# Minibinder design against a polyhydroxyalkanoic acid system family protein

The target was a polyhydroxyalkanoic acid system family protein.

Target sequence: MPKIELQHRTSLLASQIKERAENLIQGAEKDFKGIITEVQQHWEGNTLFFSFKAMGFSVSGEATAEDYLVVVKAKLPFAAVIFKGKIEAIFKEKAQELFP

Starting binder sequence: DERKRRIAERLRRLAERLSRIADRSIREGRSSPDDAREVVAAVVVITVIAVILGDPEGLLDFLEDIAD

The predicted pose of the binder on its target:
């Protein structure tokens, strides 16, 4: 499965990034119950390994929190590569809101 | 939240329409079952990522237009 890597610079420290990342995934599962299911996540150091199902389709990835930097790597269905530019645009716009 | 429920309903309808388009493409010999399934998965996954990031509506509008 193809991997997409996204980076965002932020004013937050790694600890602040970690807290917000956890809240985001928990909030999304709660807000979209039945659509986002089987959420699993665990930390290894500053990297959050996550997986979930989106309407039965598997998504997995890693979010690394460093001081002033968020790096996300996600494994997506191969055809998702045709939407890479759109994914990057959405991430760029919303990452500033989520990790200011 | 009503906005989030409307988005969820749109996503379910979009996934259903894409599945029907994929089934038709397979029946007409334009796609293999594996390829058609991969495209549906990619669209659903991308849309859910946009939902998680909090602004899926532009993507949903675009995809719904294509699925028509």
């Amino acid at each position: 499965m193809p991997k997409i890597e996204l980076q965002h610079r932020t004013s937050l420290l790694a600890s602040q990034i970690k807290e917000r990342a956890e809240n985001l995934i928990q909030g999304a599962e709660k807000d979209f119950k039945g659509i986002i299911t089987e959420v699993q996540q665990h930390w290894e150091g500053n990297t959050l390994f996550f997986s979930f199902k989106a309407m039965g389709f598997s998504v997995s990835g890693e979010a690394t929190a460093e001081d002033y930097l968020v790096v996300v790597k996600a494994k997506l269905p191969f055809a998702a590569v045709i939407f890479k530019g759109k994914i990057e645009a959405i991430f760029k716009e919303k990452a500033q809101e989520l990790f200011p | 939240d009503e906005r989030k429920r409307r988005i969820a309903e749109r996503l379910r309808r979009l996934a259903e329409r894409l599945s029907r388009i994929a089934d038709r493409s397979i029946r007409e010999g334009r796609s293999s079952p594996d390829d058609a399934r991969e495209v549906v998965a990619a669209v659903v996954v991308i849309t859910v990522i946009a939902v998680i990031l909090g602004d899926p509506e532009g993507l949903l509008d675009f995809l719904e237009d294509i699925a028509d």

All structures, and all verdicts on whether a change strengthened, weakened or preserved binding, came from computation rather than measurement.

## 1. V39A and I46G

Changing binder helix 2 by V39A and I46G weakened predicted binding, so the starting design remained the current lead. V39 had only grazed target A79, whereas I46 had rested against target A80, F83 and I87. The variant could not be placed reliably. Glycine offers no side chain and destabilizes helices, and either effect may have contributed.

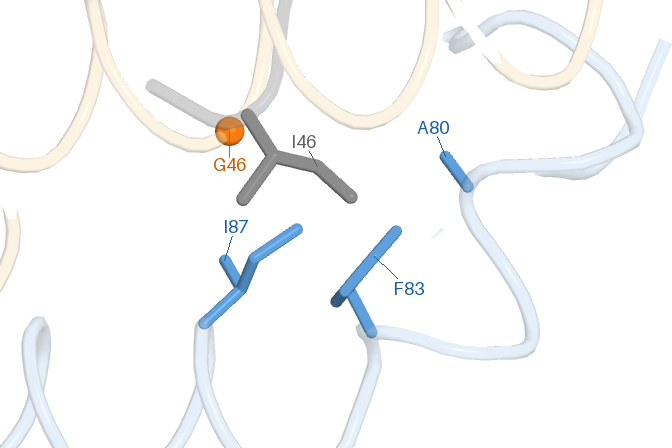
I46G with target A80, F83 and I87; close-ups show old side chains in gray, new ones in orange and target residues in blue. In every panel, a dashed line is a polar contact in that particular model; some don't hold up in repeat predictions, and the text doesn't count them.

## 2. K4P and G58S

With K4P in helix 1 and G58S in helix 3, predicted binding was stronger, and this variant became the current lead. P4 kept the contacts of K4 with target D31 and F32 but gave up the salt bridge to D31. Position 58 had no consistent contact before or after. The contacts did not explain the gain, although proline can suit the first turn of a helix.

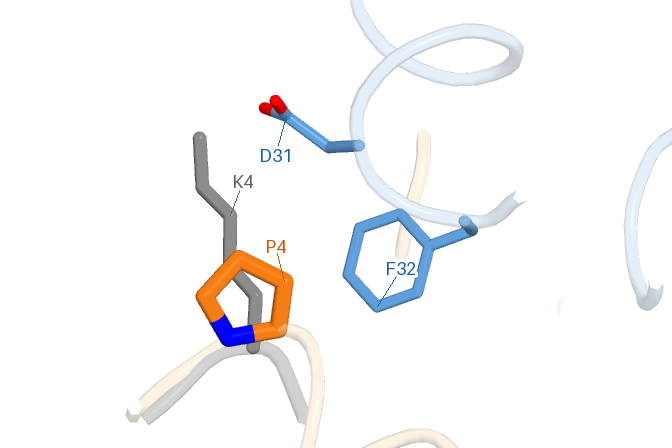
K4P beside target D31 and F32.

## 3. I52M and L53F

The helix 2 changes I52M and L53F were strongly disfavored by the calculation and were dropped. I52 had nestled among target L24, A28, I36 and F52, and L53 had lain against target I90 and K94. No dependable binding mode remained. Both replacements were hydrophobic, which suggested that side-chain shape also mattered here.

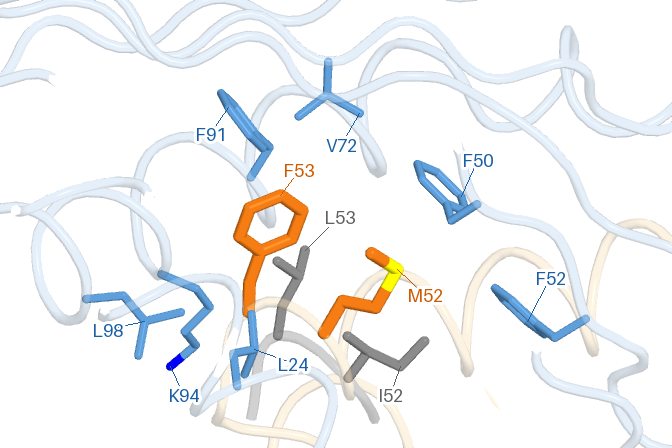
I52M and L53F near target L24, F52, F91 and K94.

## 4. A41L and V45T

The modelled interface deteriorated with A41L and V45T in helix 2, and neither was kept. L41 still touched target F57 and P77, and T45 still touched target V59 and P77. Elsewhere, binder E38, I49 and I52 lost packing against target F78, L76 and A28, respectively. The larger leucine may have shifted the helix, or the threonine hydroxyl may have been a poor match for its nonpolar surroundings.

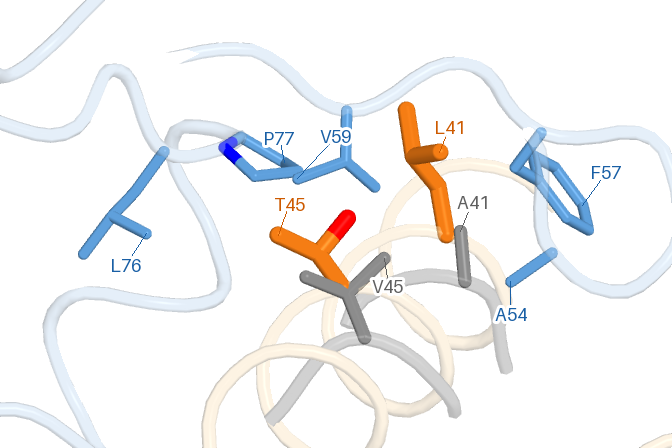
A41L and V45T with target F57, V59 and P77.

## 5. V44G and I52V

Predicted binding was much weaker after V44G and I52V in helix 2, and the current lead stood. V44 had covered target A54, M55 and F57, while I52 had reached the hydrophobic cluster around target L24 and F52. The variant had no trustworthy placement, plausibly because nonpolar bulk was removed from two well-packed sites at once.

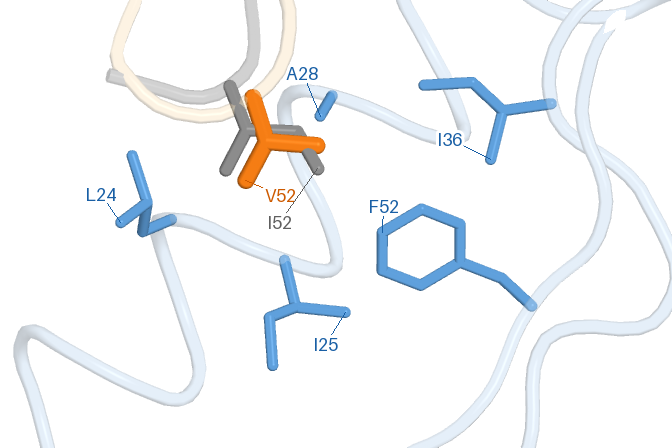
I52V among target L24, I25, A28, I36 and F52.

## 6. I7V and I46V

I7V in helix 1 and I46V in helix 2 were predicted to be harmless but offered no clear gain, so they were not adopted. V7 still met target F32, and V46 still met target F83 and I87. Valine is branched like isoleucine but one carbon smaller, and it apparently sufficed at both sites.

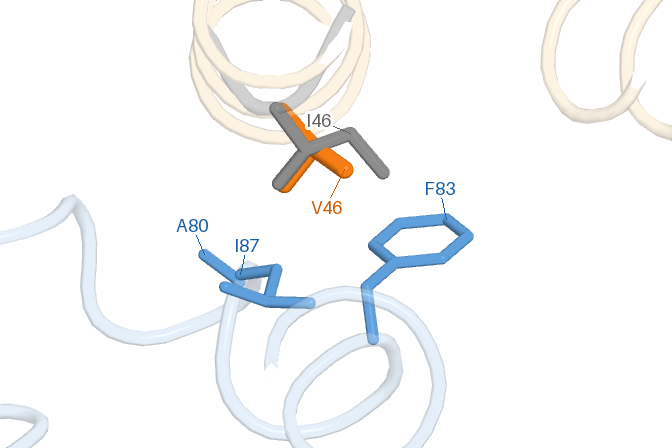
I46V with target A80, F83 and I87.

## 7. R12Y, R37Y and E38D

R12Y in helix 1, together with R37Y and E38D in helix 2, greatly improved the modelled interface, and all three entered the current lead. R12 had touched target I35, whereas Y12 also reached M55. Y37 brushed target F57, where R37 had made no lasting contact. D38 lost packing against target A79 but kept it with P77 and F78, and retained the hydrogen bonds to the F78 and A79 backbone.

Aromatic rings probably suited these nonpolar surfaces better than arginine, and the shorter aspartate may have held its hydrogen bonds with less flexibility. The individual contributions could not be separated.

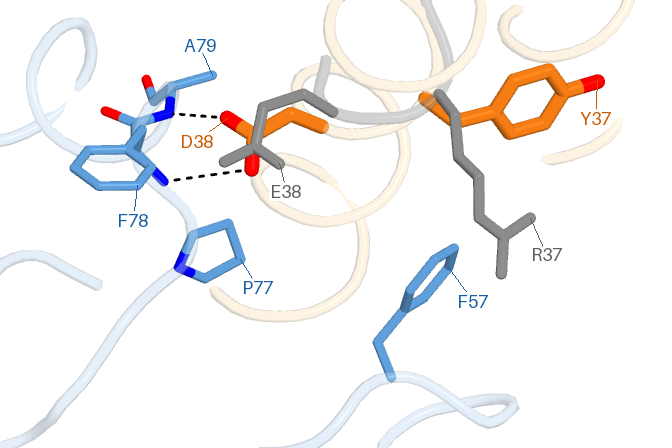
R37Y and E38D with target F57, P77, F78 and A79.

## 8. Y12M and L53D

Y12M in helix 1 and L53D in helix 2 were predicted to be very harmful and were discarded. Y12 had covered target I35 and M55, and L53 had lain along target K94. No reliable complex was obtained. Aspartate might seem a partner for that lysine, but burying a charge near target I90 and F91 would probably be costly. Loss of the tyrosine ring may also have mattered.

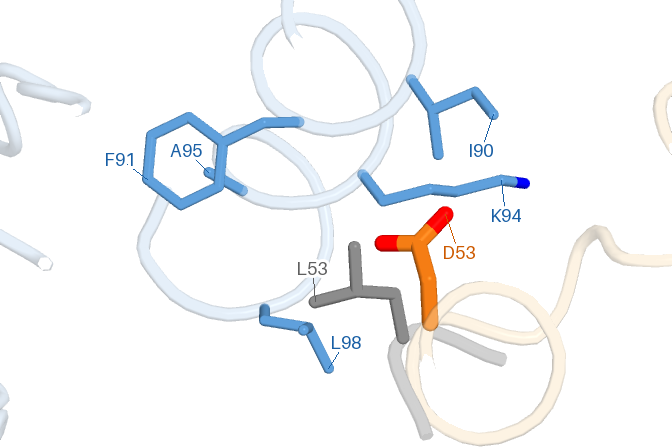
L53D, overlaid on the earlier design's pose, with target I90, F91, K94 and L98.

## 9. I46S and L59M

The calculation favored I46S in helix 2 with L59M in helix 3, and the pair was carried forward. S46 kept target F83 but released I87, which binder M59 picked up in addition to the K86 and I90 contacts of the former leucine. The flexible methionine may have used room vacated by isoleucine.

Neighboring contacts also shifted. Binder A42 gained target F83, binder L53 exchanged target K94 for I90 and F91, and binder I52 lost target A28 and I36.

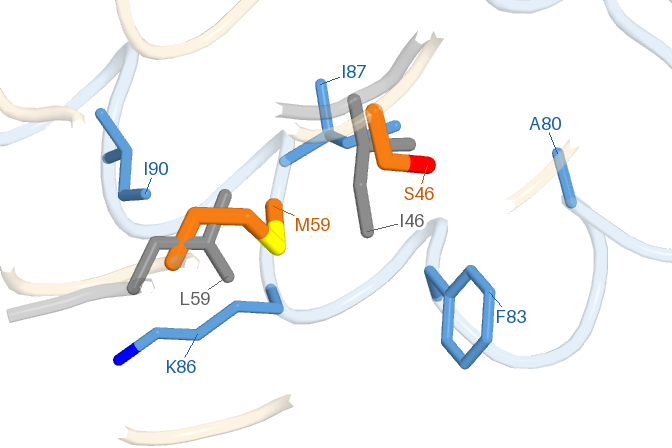
I46S and L59M with target F83, K86, I87 and I90.

## 10. L53E and D55I

L53E in helix 2 and D55I in the following loop made predicted binding much weaker, and both were rejected. L53 had been seated on target I90 and F91. D55 had touched target K94 while lying near the like-charged E93. The variant could not be positioned with confidence. Any relief of that repulsion was presumably outweighed by placing a charge on hydrophobic residues or by removing an acid next to K94.

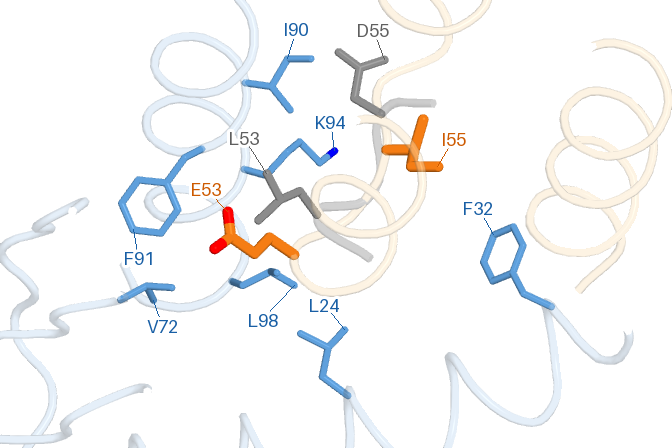
L53E and D55I near target I90, F91, K94 and L98.

## 11. A42G and L63I

Predicted binding was essentially unchanged by A42G in helix 2 and L63I in helix 3, and the current lead was retained. A42 had fitted against target A79, A80 and F83, whereas G42 only skimmed these and P77. I63 preserved the contact with target F83. New contacts of binder A15 with target M55 and binder M59 with target F83 may have offset the missing methyl group.

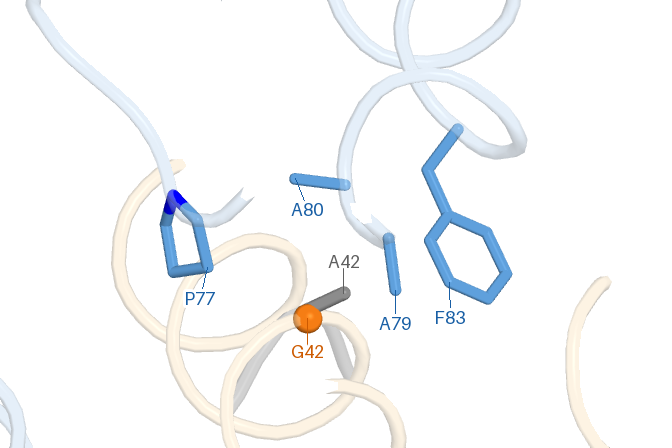
A42G with target P77, A79, A80 and F83.

## 12. I7L, D38F and V40D

The modelled interface deteriorated sharply with I7L in helix 1 plus D38F and V40D in helix 2, and none was kept. I7 had contacted target F32, V40 had contacted target F57, and D38 had hydrogen-bonded to the backbone of target F78 and A79. No credible pose emerged. Phenylalanine cannot make those side-chain hydrogen bonds, and D40 put a charge beside an aromatic ring, so both were likelier causes than the conservative I7L.

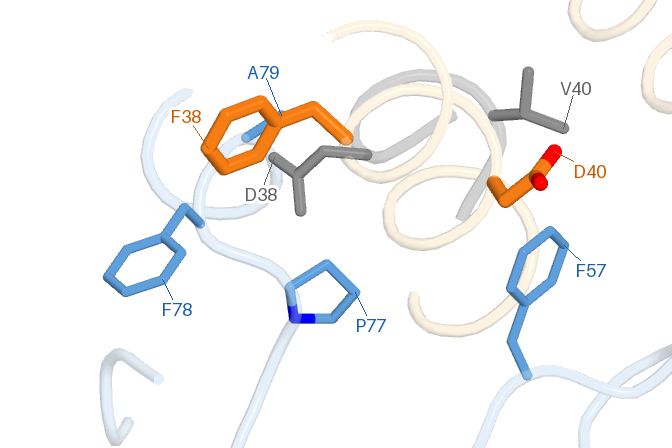
D38F and V40D, overlaid on the earlier design's pose, with target F57, P77, F78 and A79.

## 13. S46Q and L53W

S46Q and L53W, both in helix 2, were heavily disfavored by the calculation and were set aside. Q46 reached target I87 as well as F83, and W53 added target K94 to I90 and F91. However, binder S58 lost target I90 and binder M59 lost target I87. The larger side chains may have crowded helix 3 away from the target, despite making extra contacts themselves.

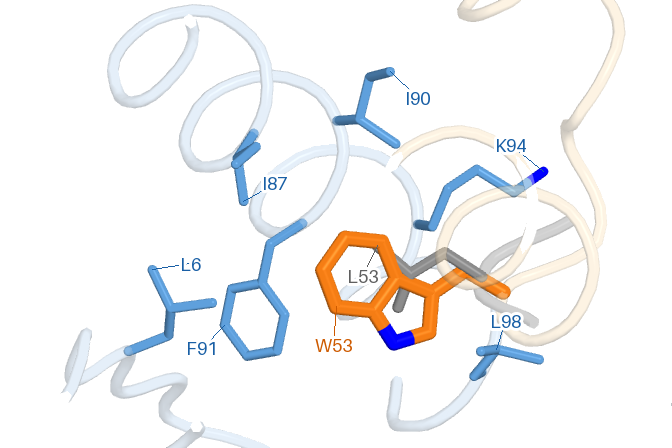
L53W with target I87, I90, F91, K94 and L98.

## 14. V44L and A50W

The helix 2 pair V44L and A50W gave far weaker predicted binding and was not retained. V44 had sat against target A54, M55 and F57, while A50 had scarcely reached target I90. The variant's position on the target was uncertain. Leucine may have fitted the valine site poorly, or tryptophan may have overfilled the space around position 50.

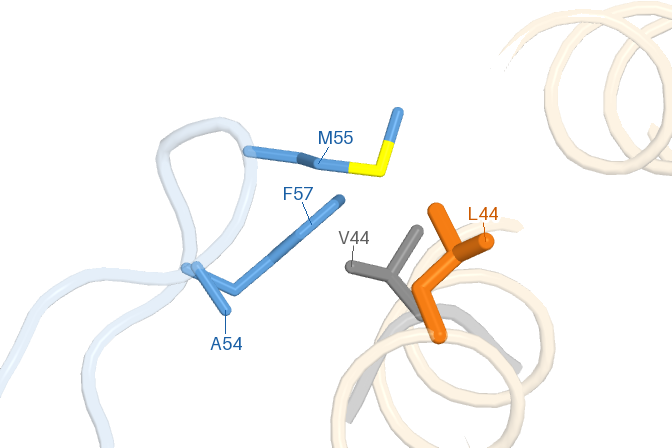
V44L beside target A54, M55 and F57.

## 15. I7V, A42G and L63I

Combining I7V, A42G and L63I, one in each helix, left the modelled interface about as good as before, and the current lead stayed. V7 held target F32 and I63 held target F83. G42 again lightly touched target P77, A79, A80 and F83, and binder M59 again gained F83. Changes tolerated in steps 6 and 11 thus produced no clear benefit together.

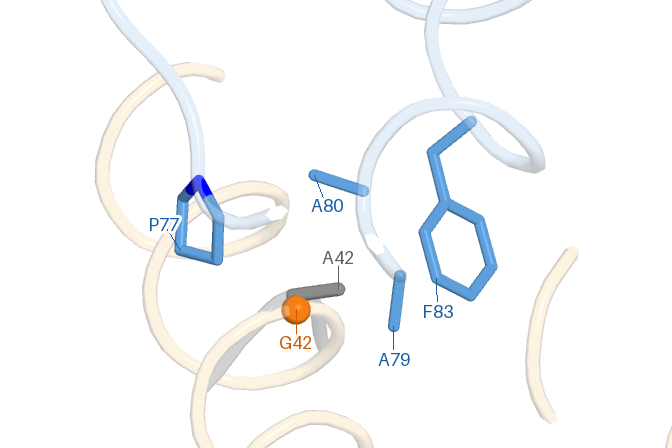
A42G against target P77, A79, A80 and F83.

## 16. D55W and L63V

D55W in the loop and L63V in helix 3 were predicted to be highly harmful, and both were dropped. W55 spread over target I90, E93 and K94, where D55 had packed only against K94, and V63 kept only slight contact with target F83.

Binder I49 and I52 gained target L76 and I36, respectively, but binder V44 lost target A54. Binder D38 also lost its packing and backbone hydrogen bond with target F78. These distant losses suggested that the binder had shifted as a whole.

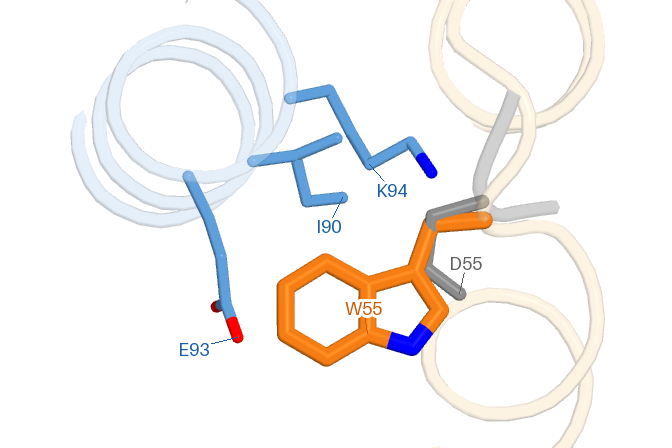
D55W with target I90, E93 and K94.

## 17. D38N and A50R

The calculation strongly disfavored D38N with A50R in helix 2, leaving the current lead in place. D38 had bonded to the backbone of target F78 and A79, and A50 had made marginal contact with target I90. No well-defined complex was found. Neutral asparagine generally accepts backbone hydrogen bonds less strongly than aspartate, and arginine added bulk and charge at position 50. Either could have been responsible.

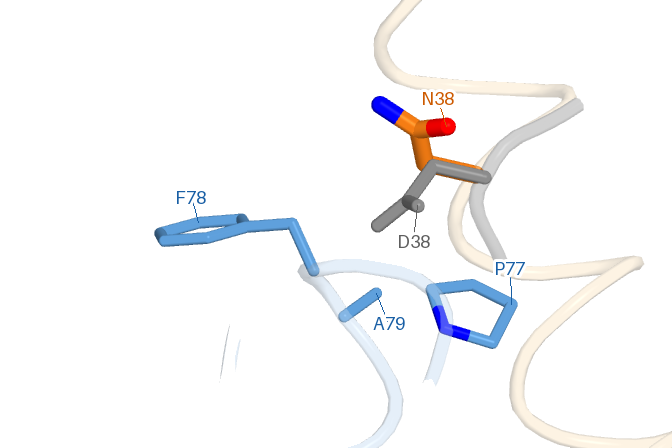
D38N beside target P77, F78 and A79.

## 18. V45T and S46E

Predicted binding weakened with V45T and S46E in helix 2, and neither was adopted. T45 retained target V59 and P77, E46 extended from target F83 to A80 and I87, and binder I49 gained target L76. Both changes nevertheless put more polar groups against hydrophobic residues, where shedding water was probably costly. V45T had also accompanied a decline in step 4, although it was never tested alone.

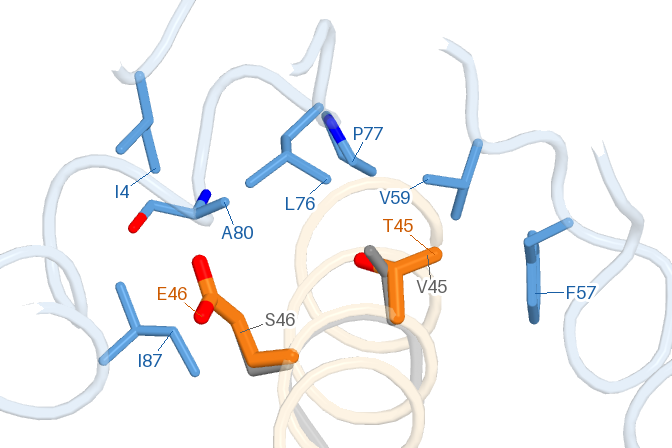
V45T and S46E with target V59, P77, A80 and I87.

## 19. Y37D and A42I

With Y37D and A42I in helix 2, the modelled interface deteriorated severely, and the variant was rejected. D37 lost the tyrosine's light contact with target F57. I42 kept target A80 and F83 but traded A79 for F78.

Binder V45 gained target F57 and F78, while binder L11 lost target I35 and binder D38 lost its packing and hydrogen bond with F78. Since alanine and glycine had both been accommodated at position 42, isoleucine may have been too bulky, although Y37D could also have contributed.

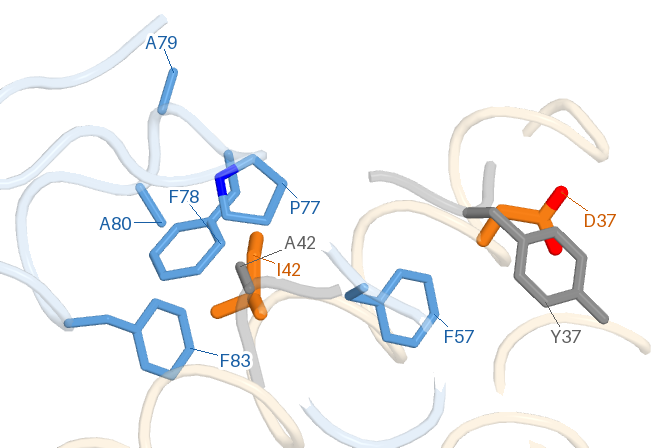
Y37D and A42I with target F57, F78, A79, A80 and F83.

## Final design and target preferences

The best design was the one from step 9, carrying K4P, R12Y, R37Y, E38D, I46S, G58S and L59M. Its predicted binding was much stronger than that of the starting design, and its interface was modelled with confidence.

Final binder sequence: DERPRRIAERLYRLAERLSRIADRSIREGRSSPDDAYDVVAAVVVSTVIAVILGDPESMLDFLEDIAD

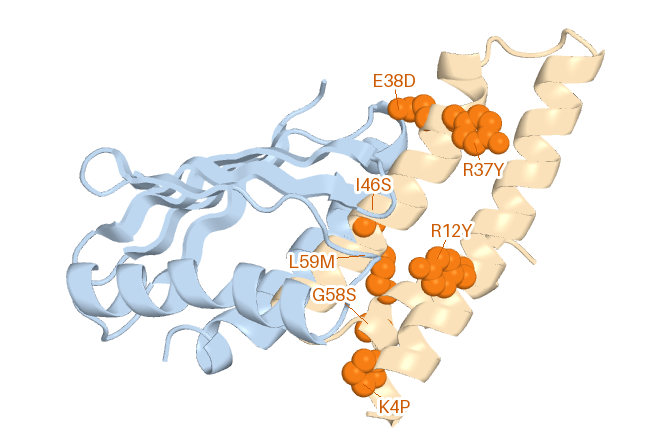
The whole final complex, with the target in pale blue, the binder in pale orange and side chains that differ from the start as orange spheres.

The predictions favored a closely fitted, mostly hydrophobic helix 2, with the caveat that no change was tested alone. They preferred valine at binder position 44 against target A54, M55 and F57, and at position 45 against target V59 and P77. They also preferred isoleucine at 52 against target L24, I25 and F52, and leucine at 53 against target I90 and F91. Small residues suited positions 41, 42 and 50. The main polar anchor was an acid at 38, with aspartate in the best design, bonded to the backbone of target F78 and A79.

On the flanks, the calculation favored nonpolar cover of target F32, I35 and M55 by binder I7, L11 and Y12. Binder M59, paired with the small S46, covered target K86, I87 and I90, while binder F62, L63 and I66 lay against target F83. Valine at 7, glycine at 42 and isoleucine at 63 were tolerated.

The predictions argued against charged or aromatic residues at 53, bulk at 42 or 50, and long polar side chains at 46. They also disfavored variants with polar replacements at 40 or 45, or without the acids at 38 and 55. Added contacts often accompanied weaker predicted binding when they brought polar groups onto hydrophobic surfaces or disturbed the packing of other binder residues.